# Side-chain changes in a nanobody against thymidylate synthase

The target is thymidylate synthase from Cytophagales, possibly a single domain of it.

Target sequence: MSSPENIKYQLSPRLVASDVAGETVILDYEAGKYFGLEGVGGFVWSLIQKKGPVSLADLCGEVMVEYDVDEGTCMDDLQALMTNLKENGLIEVSS

Starting nanobody, with both chains numbered sequentially: QVQLQESGGGLVQAGGSLRLSCTVSGRTSSDYTMGWFRQAAGKGREFVAAMNWRTGSTYHTDSVKGRFTISKDSAKNTMYLQMNSLKPEDTAVYYCAHAEVSGGFVPWYPYDNWGQGTQVTVSS

Modelled complex:
Amino acid sequence: MSSPENIKYQLSPRLVASDVAGETVILDYEAGKYFGLEGVGGFVWSLIQKKGPVSLADLCGEVMVEYDVDEGTCMDDLQALMTNLKENGLIEVSS
Amino acid sequence: QVQLQESGGGLVQAGGSLRLSCTVSGRTSSDYTMGWFRQAAGKGREFVAAMNWRTGSTYHTDSVKGRFTISKDSAKNTMYLQMNSLKPEDTAVYYCAHAEVSGGFVPWYPYDNWGQGTQVTVSS
């Protein structure tokens, strides 16, 4: 995986998202492929939507302001999420 | 490895009710989310409702909120969609979907497993 300090993420331009009562986000980017995000995942998605392109370190910093979590756990889980979203075409890496 | 079987679709008059069922079988973790999606003829598939199986949390899209209720019977591994006050606009094939919860502190739910669909037709 690439170093976190050099990677910024932004939403795919073909993404369709539904915010369900502020509690979950359903991502639809290709026919028949859907992702659900809730809690911290929904918060992270909203950060990318509002502030993209953003780095993993910036996302982790924002999450730790809002949630009681250690940096190691936050970074590991965010990396796993970003990797999966990127592999499925929901987000794109920028410079 | 997960199999989903929908049932309960049919023809109903506007204002009527139907209850859809989705039975889950096969191997899954203890932490998953189940959802209902629908697809009207000539349109894209859209989210209707979902339930996190571990927590019992439920979510409904705005167009069905107050009319549709998602619920479960854990002993039967069955999810339900109670549909009340049905409108012709609710006519669609309804799909049950299953997503294993991934991640930990930051969870996500890829809906990788789908049923075959059950037709709901609401006549005026």

All structures and outcomes described here are computational predictions, not measurements.

## Thr33→Lys/Tyr59→Asp

The binder's Thr33, in CDR1, has no steady contact, while Tyr59, in CDR2, lies against target Glu23 and Thr24 and hydrogen-bonds to Glu38. Changing both is predicted to strengthen binding. This variant becomes the incumbent, the best design so far and the basis for building and judging variants. Lys33 forms a salt bridge with Glu38, which probably outweighs Asp59's like charge nearby and the loss of binder Asn52's bond to that glutamate.

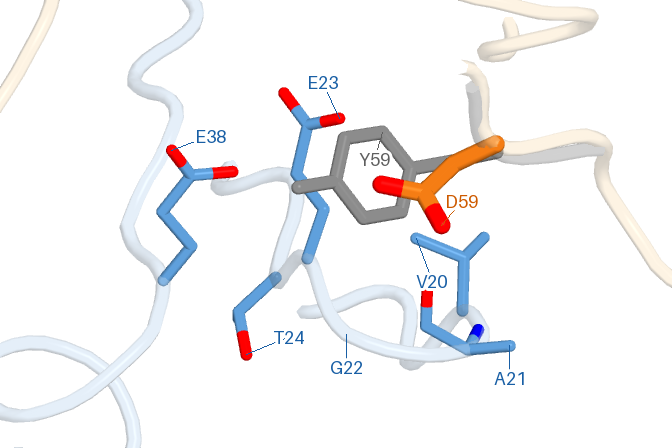
Tyr59→Asp near target Glu23, Thr24 and Glu38, with the old side chain gray, the new one orange and target residues blue. Dashes in these pictures mark polar contacts in a single prediction; some don't hold up in repeat predictions, and the text doesn't count them.

## Asp59→Tyr/Tyr111→Gly

Binder Asp59 sits near target Glu38; Tyr111, in CDR3, rests on target Tyr34 and pairs with its backbone. Modeling suggests that this variant binds far more loosely than the incumbent, and no reliable pose emerges. The starting design accommodates Tyr59, so suspicion falls on glycine, which removes a ring and frees the backbone.

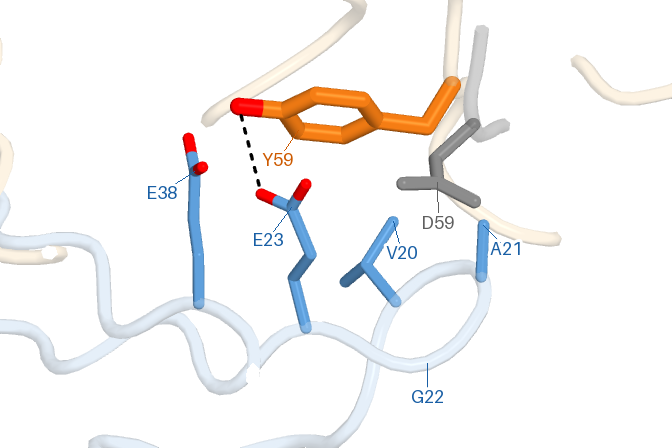
Asp59→Tyr near target Ala21, Glu23 and Glu38.

## Phe105→Gly/Tyr109→Lys

In CDR3, Phe105 nestles among target Val40, Val63, Tyr67 and Val69, while Tyr109 covers Gly36, Leu37 and Glu38. With both replaced, the predicted association deteriorates sharply. The complex cannot be modeled with confidence, and the loss of either aromatic ring could be responsible.

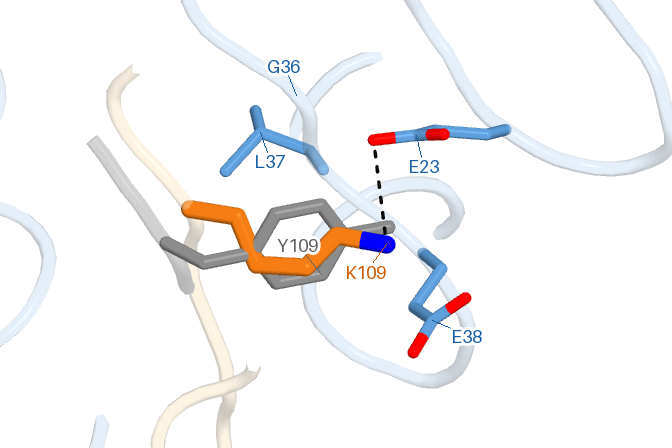
Tyr109→Lys beside target Gly36, Leu37 and Glu38.

## Tyr109→Asp/Pro110→Phe

Binder Tyr109 hydrogen-bonds to target Glu38 and the Gly36 backbone, and its neighbor Pro110 touches target Phe35. The variant is computed to be a weaker binder than the incumbent. Phe110 reaches Asn88 as well as Phe35. Asp109 keeps the backbone bond but stops covering Leu37 and brings negative charge toward Glu38, a plausible source of the penalty.

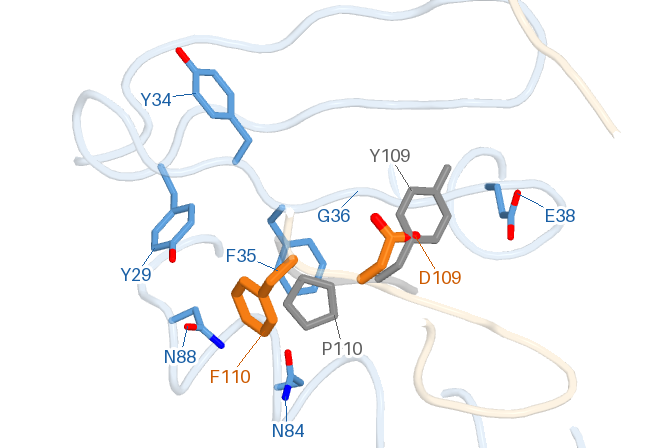
Tyr109→Asp/Pro110→Phe with target Phe35, Gly36, Glu38 and Asn88.

## Pro107→Ser/Tyr111→Phe

Pro107, in CDR3, grazes target Leu37, Glu38 and Gly41, while Tyr111 lies on target Tyr34. With these changes, the target is expected to find a tighter partner, and the variant becomes the incumbent. Ser107 remains peripheral and Phe111 keeps the tyrosine's contacts. Binder Asp59 gains contact with target Ala21, but Tyr109 loses its bond to Glu38. The contacts do not clearly explain the improvement.

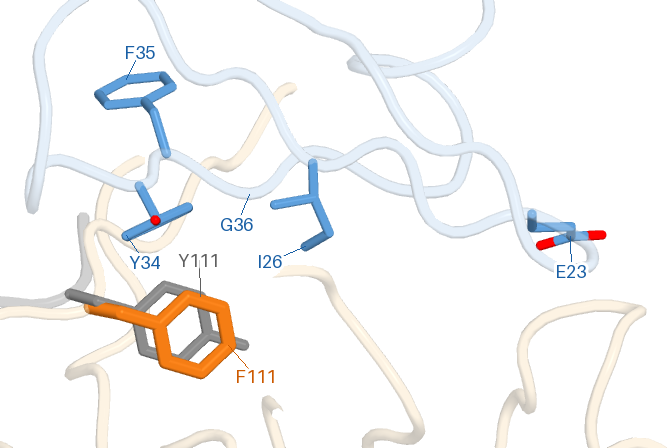
Tyr111→Phe beside target Ile26, Tyr34 and Phe35.

## Asp59→Tyr/Val106→Thr

Binder Asp59 now hydrogen-bonds to target Thr24. Val106, in CDR3, contacts target Val40, Asp77 and Leu81, and its backbone bonds to Asp77. The two changes are predicted to weaken binding. Tyr59 touches Ala21 and Glu23, and Thr106 keeps valine's neighbors, but both hydrogen bonds disappear. That loss, or a hydroxyl among nonpolar groups, may account for the decline.

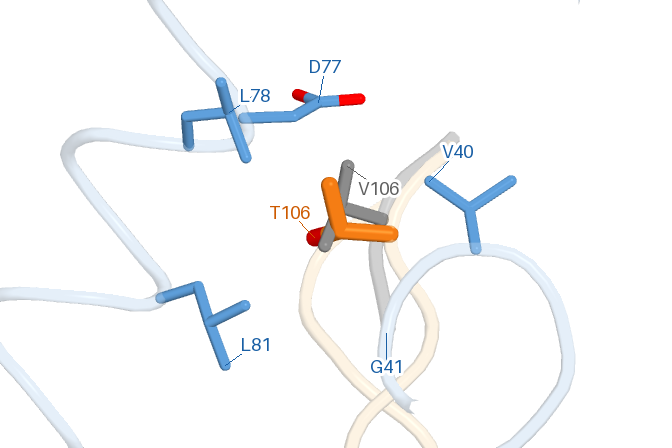
Val106→Thr among target Val40, Asp77 and Leu81.

## Tyr109→Lys/Phe111→Trp

Binder Tyr109 and Phe111 pair with the backbone of target Gly36 and Tyr34, respectively. The calculation suggests much looser binding for this variant, with no trustworthy pose. Lysine again accompanies a severe loss, despite the nearby acidic Glu38, although tryptophan's bulk could also be at fault.

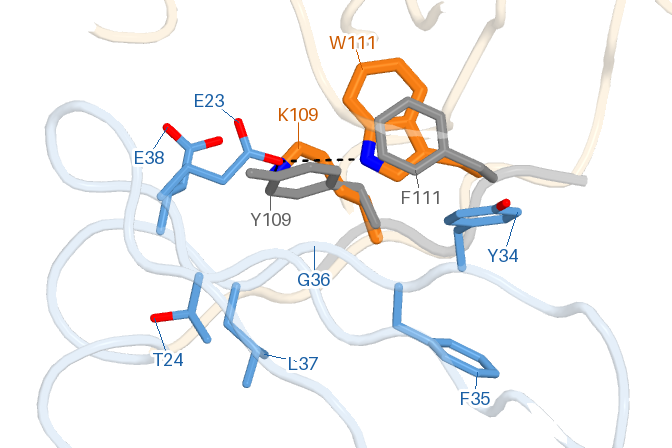
Tyr109→Lys/Phe111→Trp along target Tyr34 to Glu38.

## Val106→His/Ser107→Tyr

Binder Val106 sits against target Val40, Asp77 and Leu81, whereas Ser107 only brushes Leu37 and Gly41. With both enlarged, the modeled association deteriorates greatly. His106 hydrogen-bonds to target Gly41 and Asp77, and Tyr107 to the Glu38 backbone. However, position 106 leaves Val40, and binder Phe105 and Trp108 lose target Tyr67 and Ala80, respectively. The new bonds apparently cannot repay the disturbed nonpolar packing.

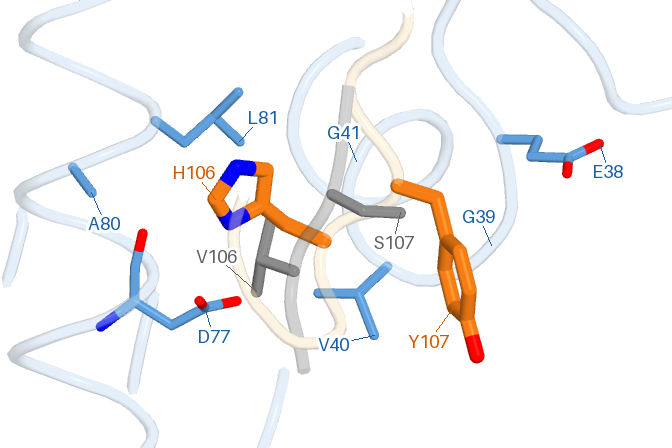
Val106→His/Ser107→Tyr with target Glu38, Val40, Gly41 and Asp77.

## Ser107→Tyr/Phe111→Tyr

Binder Ser107 makes little contact, and Phe111 rests on target Tyr34. Built from the incumbent, this variant is the weaker binder by prediction. Tyr111 preserves the existing contacts and Tyr107 again engages target Glu38, but Val106 loses its bond to Asp77, and framework Phe37 leaves target Ile26. A large residue at 107 may displace the loop, though the restored hydroxyl at 111 could contribute.

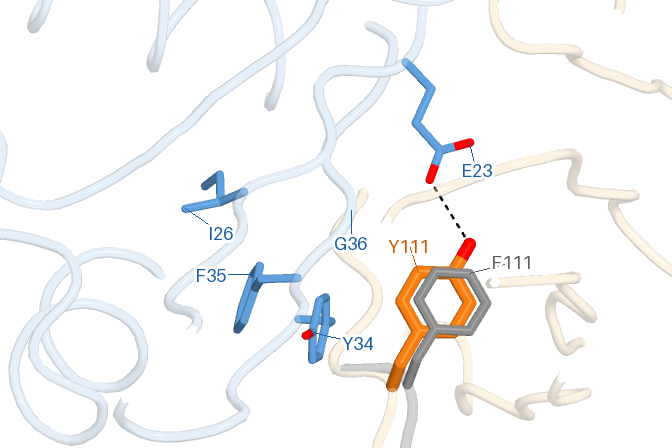
Phe111→Tyr near target Ile26 and Tyr34.

## Trp108→Tyr/Pro110→Ile

Trp108, in CDR3, contacts target Phe35, Ala80 and Leu81 and hydrogen-bonds to Asn84; Pro110 also touches Phe35. The target is expected to find this variant an essentially unchanged partner, so the incumbent stays. Tyr108 gives up Ala80 and the hydrogen bond, Ile110 retains Phe35, and framework Trp114 gains a bond to the target's Gly32 backbone. Both positions seem to tolerate similar chemistry.

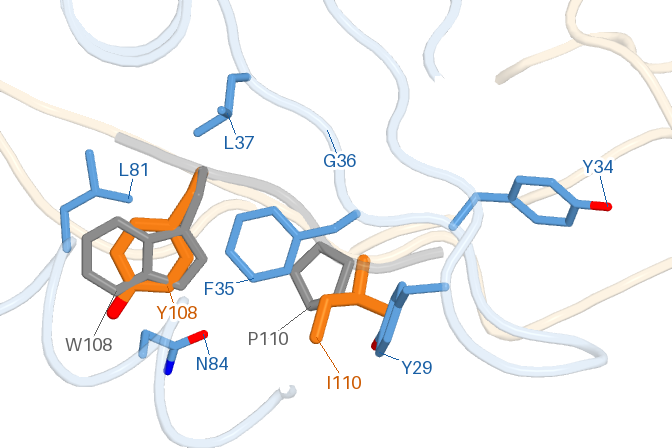
Trp108→Tyr/Pro110→Ile with target Phe35, Leu81 and Asn84.

## Asp59→Tyr/Phe111→Asp

Binder Asp59 contacts target Ala21 and Thr24, and Phe111 covers target Tyr34. These changes are predicted to weaken binding severely, leaving the pose unresolved. Tyr59 permits a pose in other designs, so replacing the ring at 111 with a carboxylate is the likelier cause.

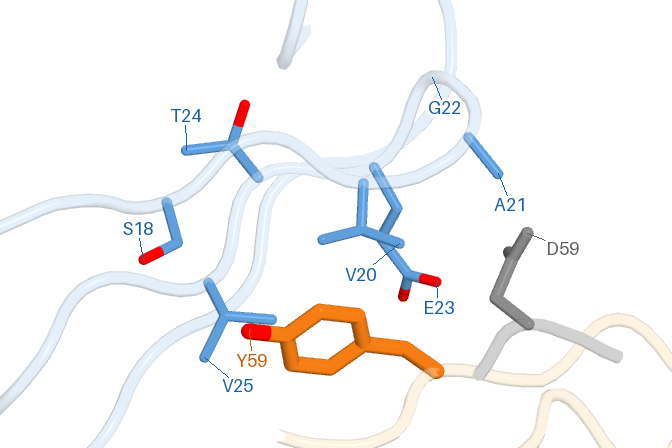
Asp59→Tyr beside target Ala21, Glu23 and Thr24.

## Val106→Lys/Trp108→Gln

Binder Val106 and Trp108 both touch target Leu81, with Val40 and Phe35 as respective further partners. The modeled complex suggests that these changes loosen binding. Lys106 finds no stable contact, even with acidic Asp77 available. Gln108 retains much of tryptophan's footprint, but binder Phe105 shifts away from target Tyr67 and Val69. Polar side chains probably suit this largely hydrophobic surface poorly.

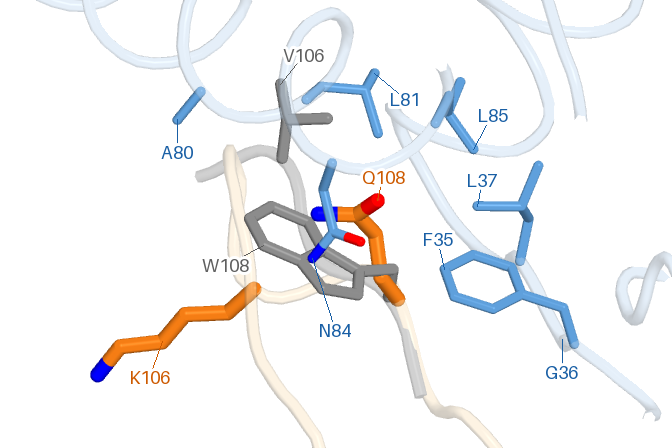
Val106→Lys/Trp108→Gln near target Phe35, Leu81 and Asn84.

## Phe105→Ala/Tyr109→Phe

Binder Phe105 occupies the target's Val40, Val63, Tyr67 and Val69 cluster, while Tyr109 hydrogen-bonds to the target's Leu37 backbone. With both changed, the computed association deteriorates. Phe109 loses that bond but keeps its packing, whereas Ala105 merely skims Val40 and Asp77. The vacated cluster is the more probable cost.

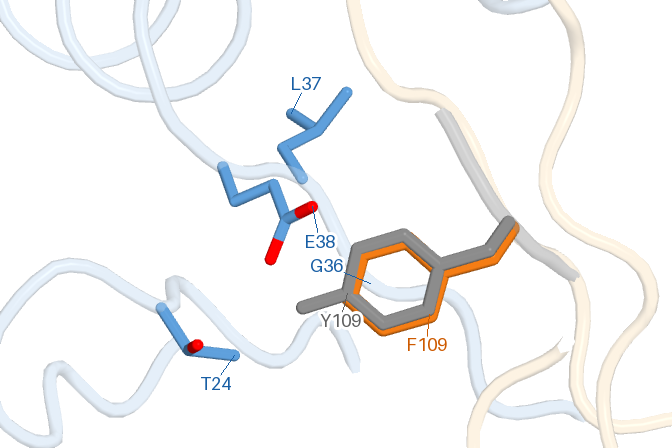
Tyr109→Phe beside target Gly36, Leu37 and Glu38.

## Phe105→Met/Pro110→Ser

Binder Phe105 sits in that same cluster, and Pro110 meets target Phe35. This variant is predicted to be much the weaker binder and yields no dependable pose. Flexible methionine may substitute poorly for a flat ring, or serine may be too small and polar against Phe35; the two effects cannot be separated.

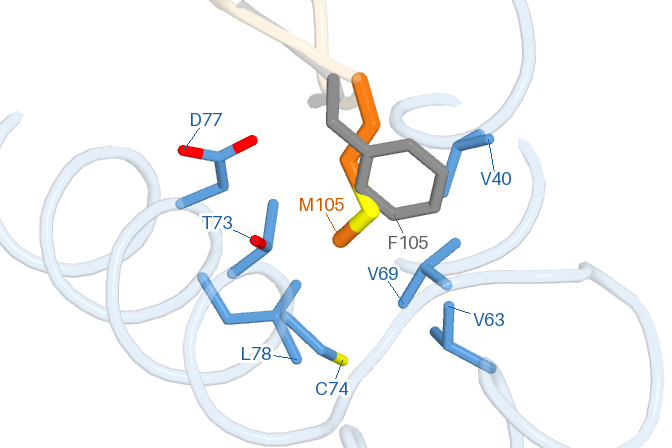
Phe105→Met among target Val40, Val63, Val69 and Asp77.

## Ser107→Gly/Tyr109→Gln

Binder Ser107 lightly touches target Leu37 and Gly41, while Tyr109 spans Gly36 to Glu38. The target is expected to find this variant a looser partner. Gly107 remains marginal. Gln109 hydrogen-bonds to Glu38, as does binder Asn52, but no longer covers Leu37. As with aspartate, a polar group seems a poor exchange for the ring, though glycine's flexibility may also matter.

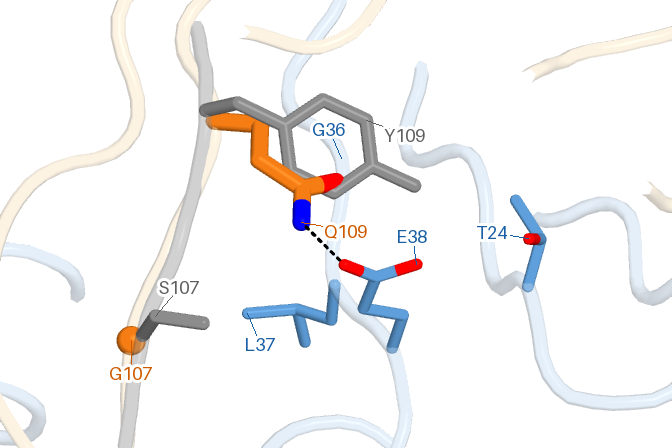
Ser107→Gly/Tyr109→Gln near target Gly36, Leu37 and Glu38.

## Tyr109→Phe/Pro110→Val

Binder Tyr109 covers target Gly36 to Glu38, and Pro110 rests on target Phe35. Together, the changes are predicted to strengthen binding, and the variant becomes the incumbent. Phe109 additionally reaches target Ile26, Val110 keeps Phe35, and framework Trp114 gains packing and a hydrogen bond at target Gly32. Broader nonpolar contact plausibly outweighs the loss of Trp108's bond to Asn84 and Phe111's packing on Tyr34. The earlier decline with Phe109 therefore probably reflects Ala105.

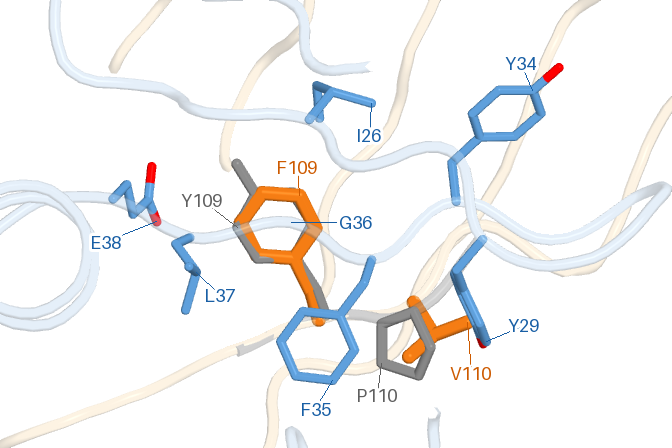
Tyr109→Phe/Pro110→Val with target Ile26, Phe35, Leu37 and Glu38.

## The resulting design

The best design carries Thr33→Lys/Tyr59→Asp/Pro107→Ser/Tyr109→Phe/Pro110→Val/Tyr111→Phe. It has a confidently modeled interface and is predicted to bind far better than the starting nanobody.

Its sequence: QVQLQESGGGLVQAGGSLRLSCTVSGRTSSDYKMGWFRQAAGKGREFVAAMNWRTGSTDHTDSVKGRFTISKDSAKNTMYLQMNSLKPEDTAVYYCAHAEVSGGFVSWFVFDNWGQGTQVTVSS

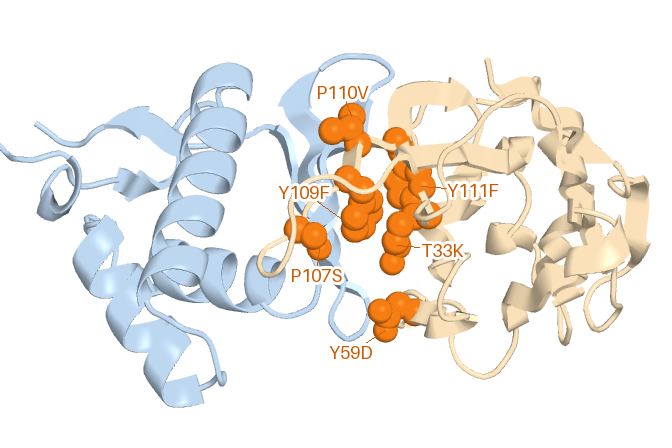
The final complex, with the target pale blue, the binder pale orange and side chains that differ from the start as orange spheres.

## What the target asks of a binder

The predictions favor a largely hydrophobic CDR3, although paired changes make each position's role an inference. Phe105 fills the target cluster around Val40 and Tyr67, compact Val106 meets Val40 and Leu81, and tryptophan or tyrosine at 108 covers Phe35 and Leu81. Phenylalanines at 109 and 111 touch target Ile26 and pair with the backbone of Gly36 and Tyr34. Between them, a modest nonpolar residue such as valine suits target Phe35, while 107 seems best kept small.

Outside CDR3, the models favor Lys33 opposite target Glu38, together with Asp59 bonding to Thr24. Framework Phe37, Arg45, Phe47 and Trp114, never varied, complete the surface around target Ile26 and Tyr34.

The predictions disfavor losing the rings at 105, 109 or 111, adding bulk at 107, and placing polar or charged side chains at 106 or 109, even where these offer new hydrogen bonds.